# Changing an antibody Fv at its interface with a 2OG-Fe(II) oxygenase

The target is a 2OG-Fe(II) oxygenase from Gammaproteobacteria.

Target sequence: MLLLQSMWPLPFDVYVLRFRTGSEIAPHTDPVSIGRHFRCNVVIWRAQEGGEFVCAAPIFASRRIKLFRPDACEHSVTRVVRGTRYVLSIGWVRRSDSLSARRPRSS

Starting Fv, numbered sequentially along each chain: VH: EVKLQESGGGLVQPGGSLKLSCATSGFTFDDYQMYWVRQTPEKRLEWVAYINLFGIQKYYPDTVKGRFTISRDNAKNTLYLQMSRLKSEDTAMYYCARGFGNPKDVYWGQGTTVTVSS VL: DIVLTQSPSSLSASLGDTITITCHASQNVYNFFSWYQQKPGNIPKLLIYKASKLKTGVPSRFSGSGSGTGFTLTISSLQPEDIATYYCQQYIENKVTFGGGTKLEIK

A model of the two together, with the target as the first chain:
């Protein structure tokens, strides 16, 4: 459930998500047409039971913070069995930085 | 085309140290999380190290934790494995790999042999 | 560490047989599960990912099933080229582990 919409005109979105008892997100990806989609989820409040984020290949993972690619990594949230989960979610799209190839190839 | 080329293997005595390198080309190295995997003479496959895109988060199995260190140099498109306090059970073919978390993009190198023997 | 217990360790079967190889995970790995084939002198080749998805180019006589902690690779209509060692693999949250392997021989 969305509690806060992304702020205009910033180049990223910010959500506060509430997952009540019985809430879940089925496994999915969120493709983008151009670039790479990055998302950082910060758990503000854990459910007492259930409501766990599931992703095969997060870029960074700690007890509260998951940084991942929603466009490349299948992800889900398990059913909240008891309590409520709150998550601060920050997302952005980055173009591939092929121009950062500043060193010429050695011959 | 994607290439992963391991080097730095050889014969070393127990207690010794060795540093493996994996030179990569044909893809944007900075975009991939990287792994070291070994295959023992008994043909068992064992994951030995993981490193994220930024070189900040690293994981090791208990069998090598504290003895092996994975690192990467994104400017040189190169992955490393520093091995210390080597034991005979570390004898294996060592592969670098990308993409296990997104298996359609899995690539393995051809490997470099490490032999730990008196 | 998540332990994968693969069985059997070796298997002998006749051409045309249907065989199964099982793998048990010590913890829930959802469907973040793969099967690999390795022939002597070669690197491992991906057969199946996401527990049941066939890698492009792999014959349809290979199939995978299971979720959570129990997984099965099925090979129907065994062919001579199926002589290999097979490995299960889990890949949840970037911590990869492999099963002990199953050496398949054709009588």
């Amino acid at each position: 459930m969305l509690l806060l919409q992304s702020m205009w005109p910033l180049p990223f979105d910010v959500y506060v998500l509430r997952f009540r008892t019985g809430s879940e997100i089925a496994p999915h990806t969120d493709p983008v047409s151009i670039g790479r989609h990055f998302r950082c989820n910060v758990v503000i409040w854990r459910a007492q039971e259930g409501g766990e984020f599931v992703c095969a290949a997060p870029i960074f993972a700690s007890r509260r913070i998951k940084l991942f690619r929603p466009d490349a990594c299948e992800h889900s949230v398990t059913r909240v069995v008891r309590g409520t989960r709150y998550v601060l979610s920050i997302g952005w799209v980055r173009r591939s930085d092929s121009l950062s190839a500043r060193r010429p190839r050695s011959s | 085309e994607v290439k992963l080329q391991e080097s730095g293997g050889g014969l070393v005595q127990p207690g010794g140290s060795l540093k493996l390198s994996c030179a990569t080309s044909g893809f944007t190295f900075d975009d991939y999380q990287m792994y070291w995997v070994r295959q023992t003479p008994e043909k068992r496959l064992e994951w030995v190290a993981y490193i994220n895109l930024f070189g900040i988060q690293k994981y090791y199995p208990d069998t090598v934790k504290g003895r092996f260190t994975i690192s990467r140099d994104n400017a040189k498109n190169t992955l490393y494995l520093q091995m210390s306090r080597l034991k005979s059970e570390d004898t294996a073919m060592y592969y670098c790999a990308r993409g296990f978390g997104n298996p359609k993009d899995v690539y393995w190198g051809q490997g470099t042999t490490v032999t730990v023997s008196s | 560490d998540i332990v994968l217990t693969q069985s059997p360790s070796s298997l002998s079967a006749s051409l045309g047989d249907t065989i199964t190889i099982t793998c048990h995970a010590s913890q829930n790995v959802y469907n973040f599960f793969s099967w690999y084939q390795q022939k002597p002198g070669n690197i491992p080749k991906l057969l199946i990912y996401k527990a049941s998805k066939l890698k492009t180019g792999v014959p349809s006589r290979f199939s995978g099933s299971g979720s959570g902690t129990g997984f099965t690779l099925t090979i129907s209509s065994l062919q001579p080229e199926d002589i290999a060692t097979y490995y299960c693999q889990q890949y949840i949250e970037n911590k990869v582990t492999f099963g002990g392997g199953t050496k398949l021989e054709i009588k």

All structures and shifts in binding described here are computed predictions, unconfirmed by measurement.

## The heavy chain around target Ile59

Round 1 combines heavy-chain Leu53Trp with light-chain Tyr30Asp/Lys50Asn. The leucine rests on target Ile59, the tyrosine on target Val54, and the lysine forms a salt bridge with target Glu74. The variant is predicted to bind far worse. No reliable structure emerges, so no single change can be blamed.

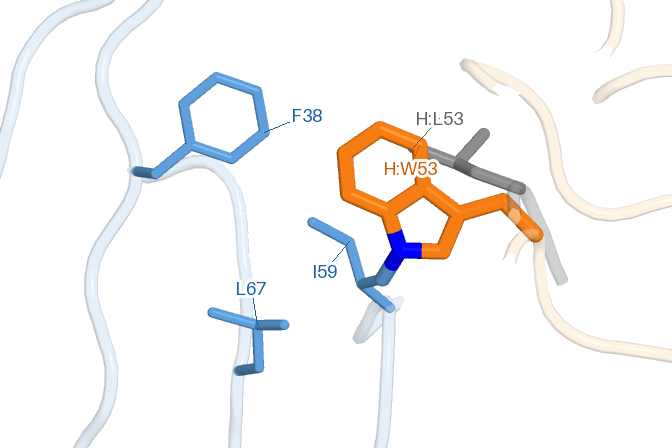
Heavy-chain Leu53Trp near target Phe38, Ile59 and Leu67, with the old side chain gray, the new one orange and target residues blue. Each close-up shows one of several predicted models, with close polar atoms joined by dashes; a bond that most other predictions lack is treated as absent in the text.

Round 2 tries heavy-chain Asn52Met, replacing a hydrogen bond partner of the target's Ile59 backbone. Predicted binding is far worse, and the complex is uncertain. Methionine lacks the amide that makes this bond, a likely cause.

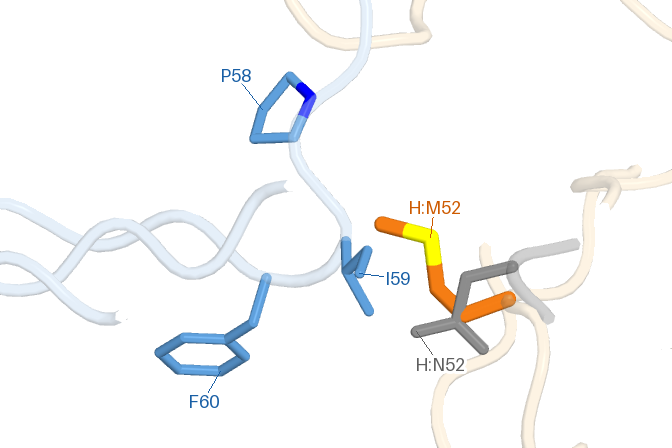
Heavy-chain Asn52Met beside target Pro58, Ile59 and Phe60.

Round 3 joins heavy-chain Leu53Phe/Tyr59Ser to light-chain Tyr91Ser. The old residues respectively touch target Ile59, graze Ala61 and lean on Ala56. This design is predicted to bind much worse, with no dependable model to show why.

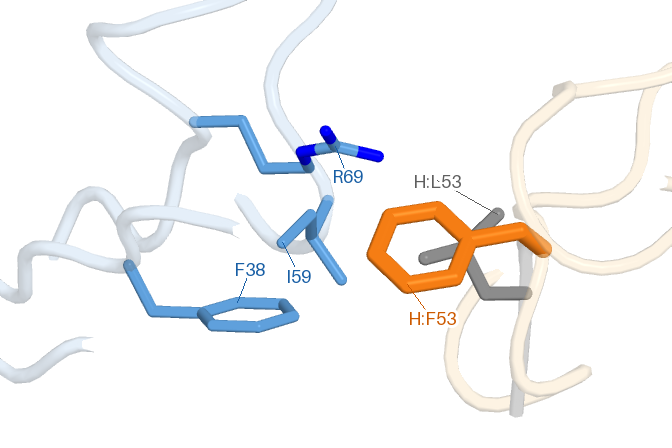
Heavy-chain Leu53Phe near target Phe38, Ile59 and Arg69.

Round 4 makes heavy-chain Gln33Asn, shortening a side chain that skims target Ala57, Pro58 and Ile59. It is predicted to bind worse. Asparagine skims the same residues, while heavy-chain Gln57 loses its packing against target Ala61. The shorter side chain may fill the space less well.

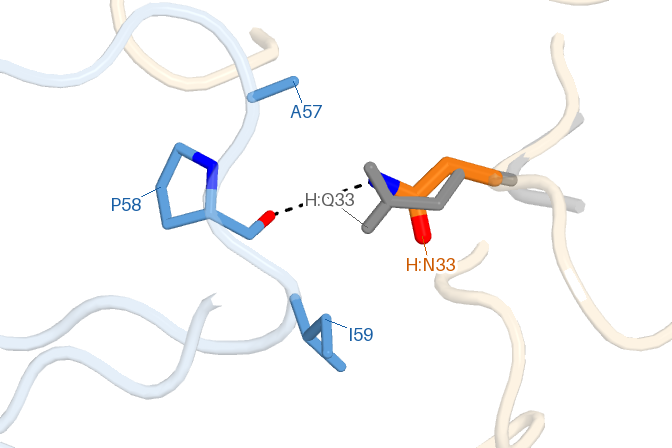
Heavy-chain Gln33Asn beside target Ala57, Pro58 and Ile59.

## CDR-H3 and the contacts around target Ala56

Round 5 introduces heavy-chain Gly101Tyr, where glycine only brushes target Ala56 and Ala57. The design is predicted to bind better and replaces the start as the running best. The ring reaches target Arg69, Ala72 and Cys73. This added surface probably outweighs the packing lost between heavy-chain Gln57 and target Ala61.

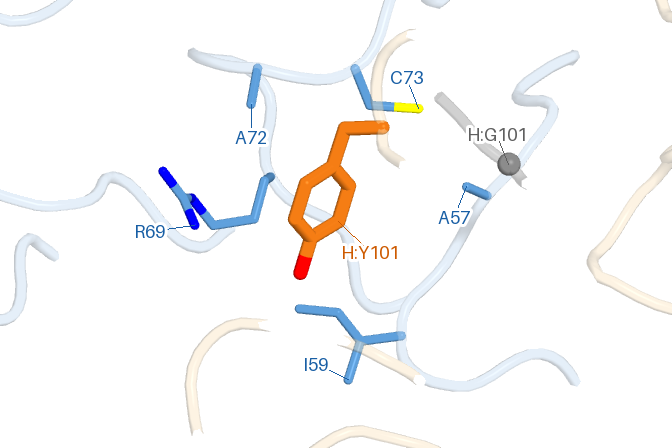
Heavy-chain Gly101Tyr near target Arg69, Ala72 and Cys73, with the old binder laid onto the new pose.

Round 6 combines heavy-chain Phe54Asn with light-chain Phe32Ile/Asn94Leu. The first phenylalanine contacts target Ile59, and the second covers target Val54, Cys55 and Ala56. The asparagine touches target Ala57 and hydrogen-bonds to the backbone on either side. Binding is predicted to be far worse. The structure is uncertain, but removing two rings and a bonding amide is plausibly costly.

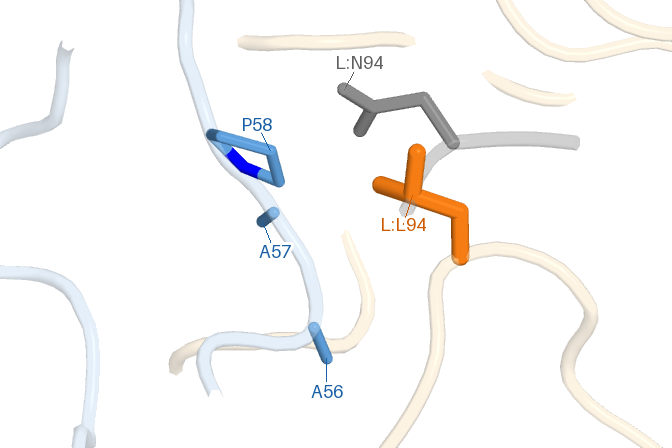
Light-chain Asn94Leu beside target Ala56, Ala57 and Pro58.

Round 7 tests heavy-chain Phe54Tyr/Tyr101Arg with light-chain Tyr30Leu. The old rings meet target Ile59, the Arg69 patch and Val54, respectively. The variant is predicted to bind far worse and cannot be placed reliably. Repulsion between the new arginine and target Arg69 is one possible contributor.

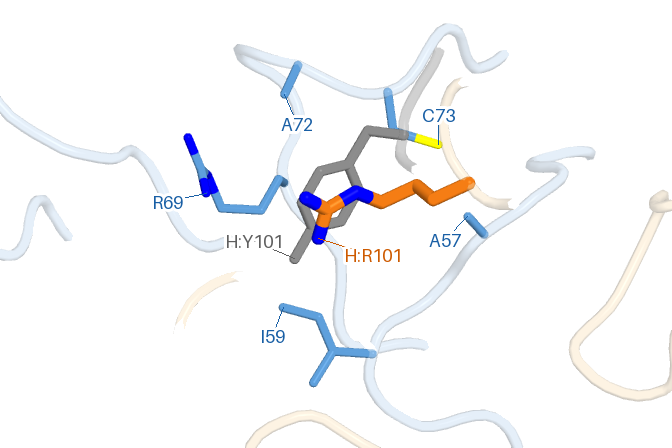
Heavy-chain Tyr101Arg near target Arg69, Ala72 and Cys73, with the variant laid onto the earlier pose.

Round 8 makes light-chain Tyr91Thr, replacing a ring that lies against target Ala56. Predicted binding is worse. Threonine hardly reaches the alanine, suggesting that size matters here. A hydrogen bond present in the running best, from heavy-chain Gln33 to the target's Pro58 backbone, also disappears.

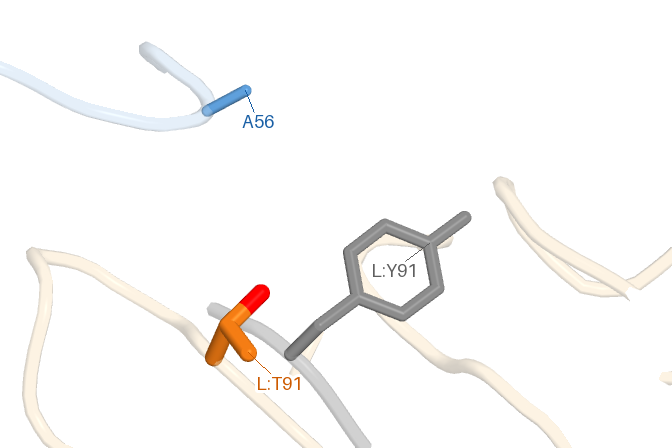
Light-chain Tyr91Thr beside target Ala56.

## Polar contacts from target Ala56 to Lys66

Round 9 tries heavy-chain Asn52Phe at the asparagine bonded to the target's Ile59 backbone. It is predicted to bind far worse. The ring settles against target Ile59 and Phe60, but that bond is gone, as is the one from heavy-chain Gln57 to the target's Ala61 backbone. As with methionine, hydrophobic bulk seems a poor substitute for the amide.

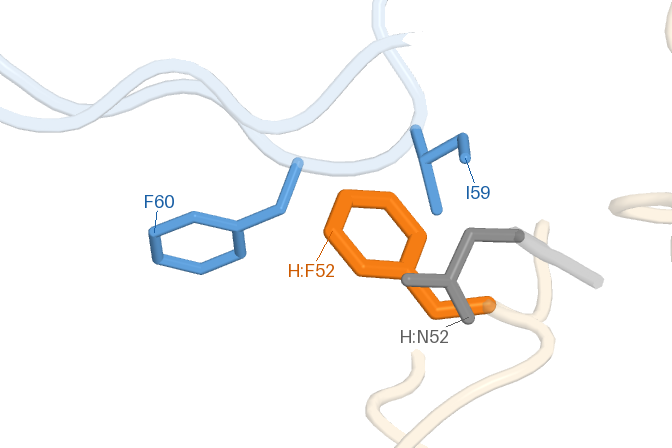
Heavy-chain Asn52Phe beside target Ile59 and Phe60.

Round 10 reverses a charge with light-chain Glu93Arg. The glutamate forms a salt bridge with target Lys66, touches target Pro58 and pairs backbone to backbone with target Ala56. The variant is predicted to bind worse. Of these contacts only the backbone bond survives, and heavy-chain Gln33 again loses its hydrogen bond. A positive charge near the lysine probably contributes.

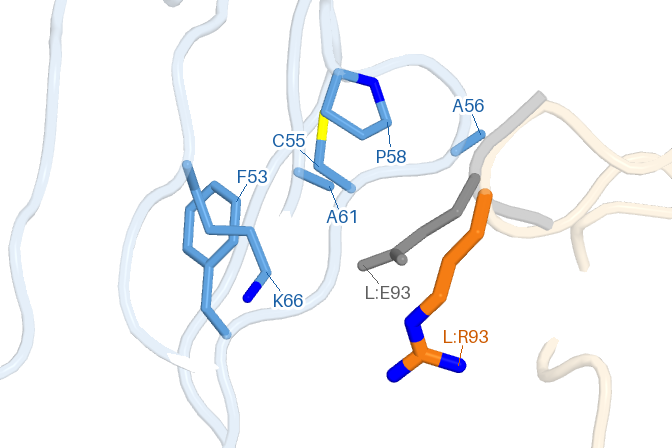
Light-chain Glu93Arg near target Ala56, Pro58 and Lys66.

## Aromatic positions on both chains

Round 11 brings heavy-chain Thr28Val/Tyr101Trp together with light-chain Tyr30Phe. The threonine has no lasting contact, while the tyrosines meet the target's Arg69 patch and Val54, respectively. Predicted binding is about the same, so the changes are not kept. Tryptophan trades target Cys73 for Ile59, and phenylalanine touches target Val54 and Thr78. Both sites appear to tolerate another ring.

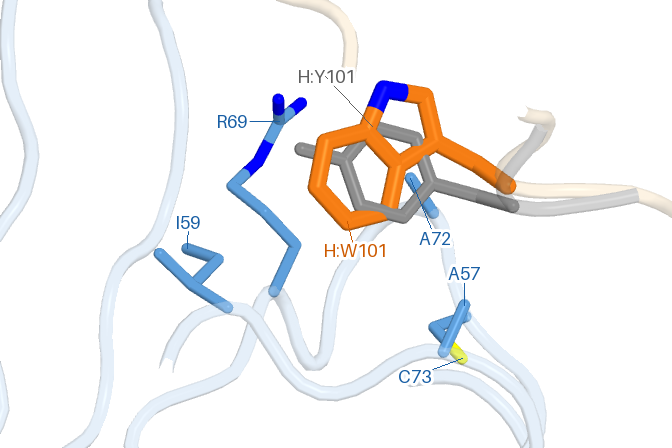
Heavy-chain Tyr101Trp near target Ile59, Arg69, Ala72 and Cys73.

Round 12 combines heavy-chain Gln33Thr/Tyr59Met with light-chain Tyr91Phe. The old residues respectively bond to the target's Pro58 backbone, graze its Ala61 and contact its Ala56. The design is predicted to bind much worse. Phenylalanine retains its contact, but both new heavy-chain residues disengage. The Fv shifts, taking heavy-chain Tyr101 off target Arg69 and Ala72, which may explain the loss.

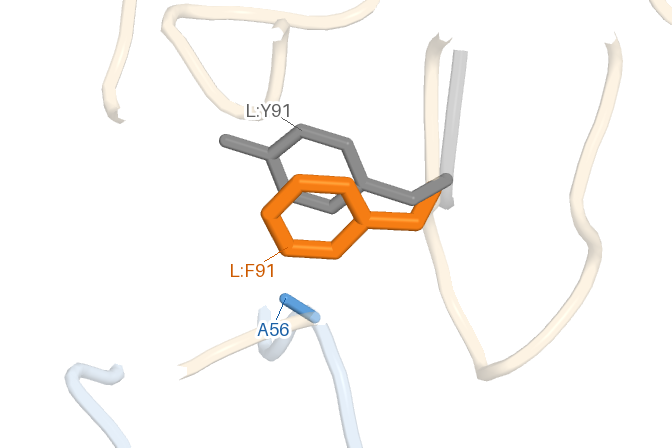
Light-chain Tyr91Phe beside target Ala56.

Round 13 tests heavy-chain Tyr50Met with light-chain Tyr30Asp/Phe32Tyr. The heavy-chain tyrosine lightly brushes target Pro58 and Ile59, and both light-chain rings touch target Val54. The prediction is far worse binding, without a trustworthy structure. Light-chain Tyr30Asp also appears in round 1 and may suit the nonpolar valine poorly, but neither round isolates it.

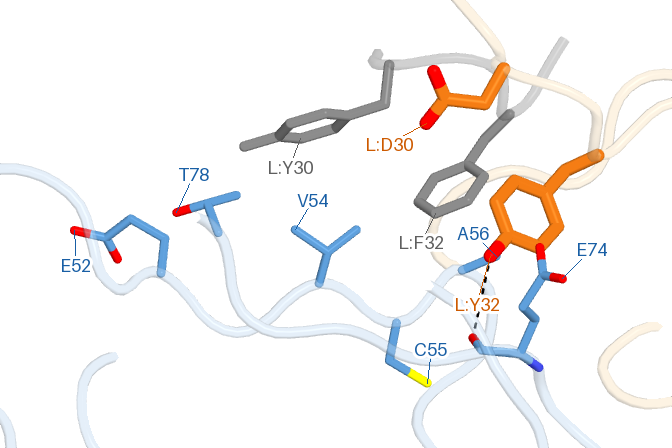
Light-chain Tyr30Asp/Phe32Tyr near target Glu52, Val54, Glu74 and Thr78.

Round 14 makes heavy-chain Tyr50Gln/Leu53Tyr and light-chain Phe32Trp. The heavy-chain residues border target Ile59, and the phenylalanine covers target Val54 through Ala56. This variant is predicted to bind far worse. The larger side chains could crowd the interface, though no reliable model supports that guess.

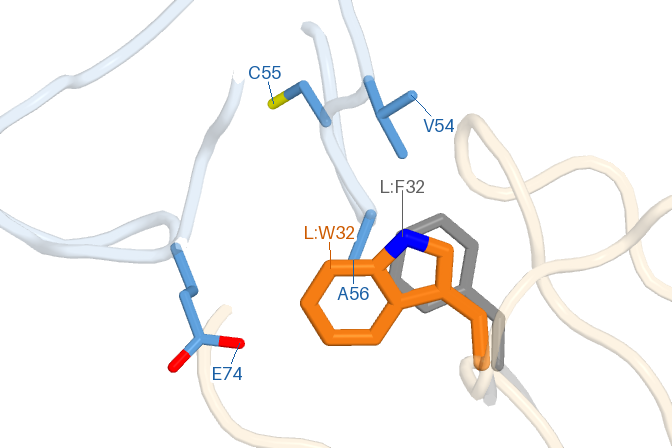
Light-chain Phe32Trp near target Val54, Cys55, Ala56 and Glu74.

## CDR-H1 and the light-chain loops

Round 15 joins heavy-chain Asp31Glu/Gln33Phe to light-chain Phe32Tyr. The aspartate forms salt bridges with target Arg36 and Arg94, the glutamine bonds to the target's Pro58 backbone, and the phenylalanine covers target Val54 through Ala56. The design is predicted to bind better and becomes the running best.

Heavy-chain Glu31 keeps only the bridge to target Arg36, while heavy-chain Phe33 lies across target Ala57, Pro58 and Ile59. Light-chain Tyr32 still covers target Val54 and Ala56 and adds a hydrogen bond to target Glu74. The new packing and bond may both help, though their shares cannot be separated. The same tyrosine appears in round 13, showing how little a combined outcome says about one change.

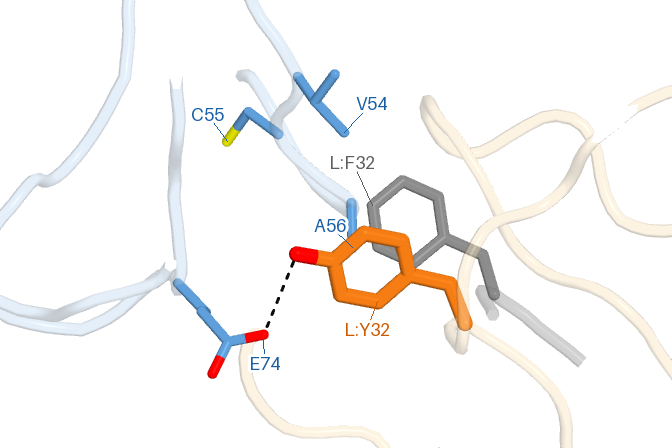
Light-chain Phe32Tyr near target Val54, Cys55, Ala56 and Glu74.

Round 16 tries heavy-chain Phe33Asn, replacing the ring over target Ala57 through Ile59. Binding is predicted to be far worse. Asparagine gains a hydrogen bond to the target's Pro58 backbone but gives up the packing, and heavy-chain Tyr101 loses a contact with target Ile59. Covering this nonpolar stretch seems worth more than that bond.

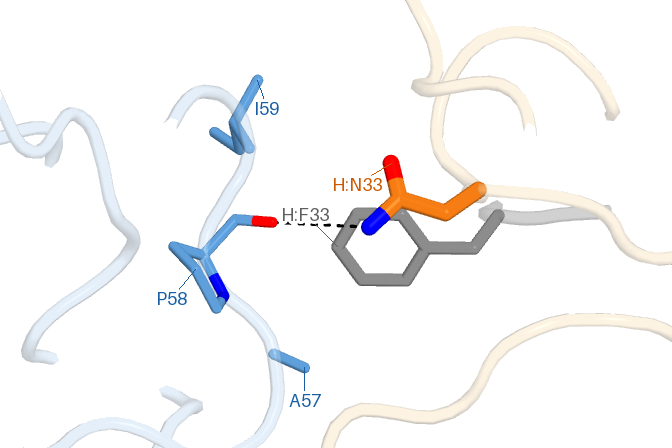
Heavy-chain Phe33Asn beside target Ala57, Pro58 and Ile59.

Round 17 makes light-chain Tyr32Pro/Glu93Gln/Asn94Asp. The old residues respectively engage target Glu74, Lys66 and the backbone at Ala56 and Pro58. The variant is predicted to bind much worse, with no credible complex. Losing a ring and a salt bridge while placing an acid near the target's backbone could all contribute.

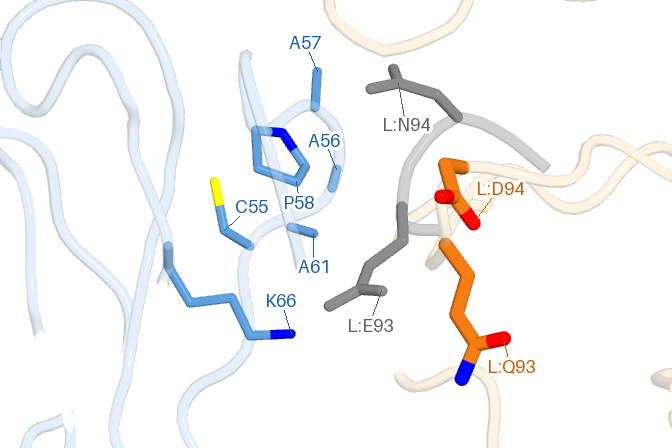
Light-chain Glu93Gln/Asn94Asp near target Ala56, Pro58 and Lys66, with the variant laid onto the earlier pose.

Round 18 combines heavy-chain Ile56Leu with light-chain Tyr30Phe/Ile92Leu. The heavy-chain isoleucine grazes target Phe60, and the light-chain one grazes target Val54 and Ala56. The tyrosine contacts target Val54 and Thr78. Predicted binding is essentially unchanged, and the running best stands. Phenylalanine keeps both contacts and neither leucine engages firmly, suggesting that these swaps disturb little.

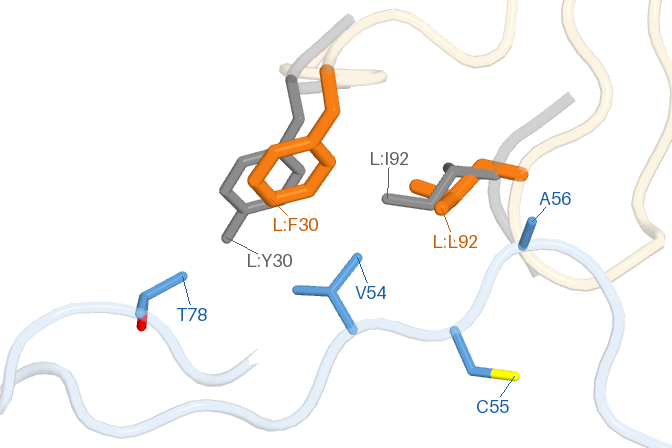
Light-chain Tyr30Phe/Ile92Leu near target Val54, Cys55, Ala56 and Thr78.

## The whole interface

The best design carries heavy-chain Asp31Glu/Gln33Phe/Gly101Tyr and light-chain Phe32Tyr. It is predicted to bind far better than the start, with a confidently modelled interface.

Final sequence: VH: EVKLQESGGGLVQPGGSLKLSCATSGFTFDEYFMYWVRQTPEKRLEWVAYINLFGIQKYYPDTVKGRFTISRDNAKNTLYLQMSRLKSEDTAMYYCARGFYNPKDVYWGQGTTVTVSS VL: DIVLTQSPSSLSASLGDTITITCHASQNVYNYFSWYQQKPGNIPKLLIYKASKLKTGVPSRFSGSGSGTGFTLTISSLQPEDIATYYCQQYIENKVTFGGGTKLEIK

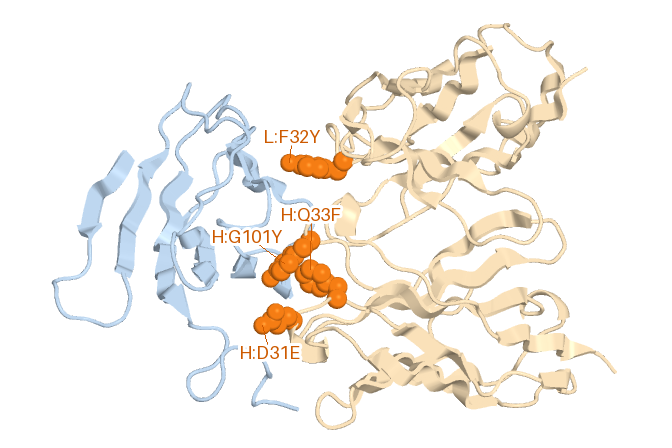
The final complex, with the target pale blue, the binder pale orange and side chains that differ from the start as orange spheres.

The predictions favor a binder that covers the target's largely nonpolar stretch from Val54 to Ala61 while hydrogen-bonding to its backbone. Cover comes from rings at heavy-chain 33 and 54 and light-chain 30, 32 and 91, along with heavy-chain Leu53. Tyrosine, or perhaps tryptophan, at heavy-chain 101 extends it to target Arg69 and Ala72. Amides at heavy-chain 52 and 57 and light-chain 94 supply bonds to the backbone.

Around this core, the models favor an acid at heavy-chain 31 for target Arg36, another at light-chain 93 for target Lys66, and light-chain Lys50 and Tyr32 for target Glu74.

Single changes give the clearest warnings: the predictions disfavor hydrophobic replacements for heavy-chain Asn52, asparagine at heavy-chain 33, a small side chain at light-chain 91 and a positive charge at light-chain 93.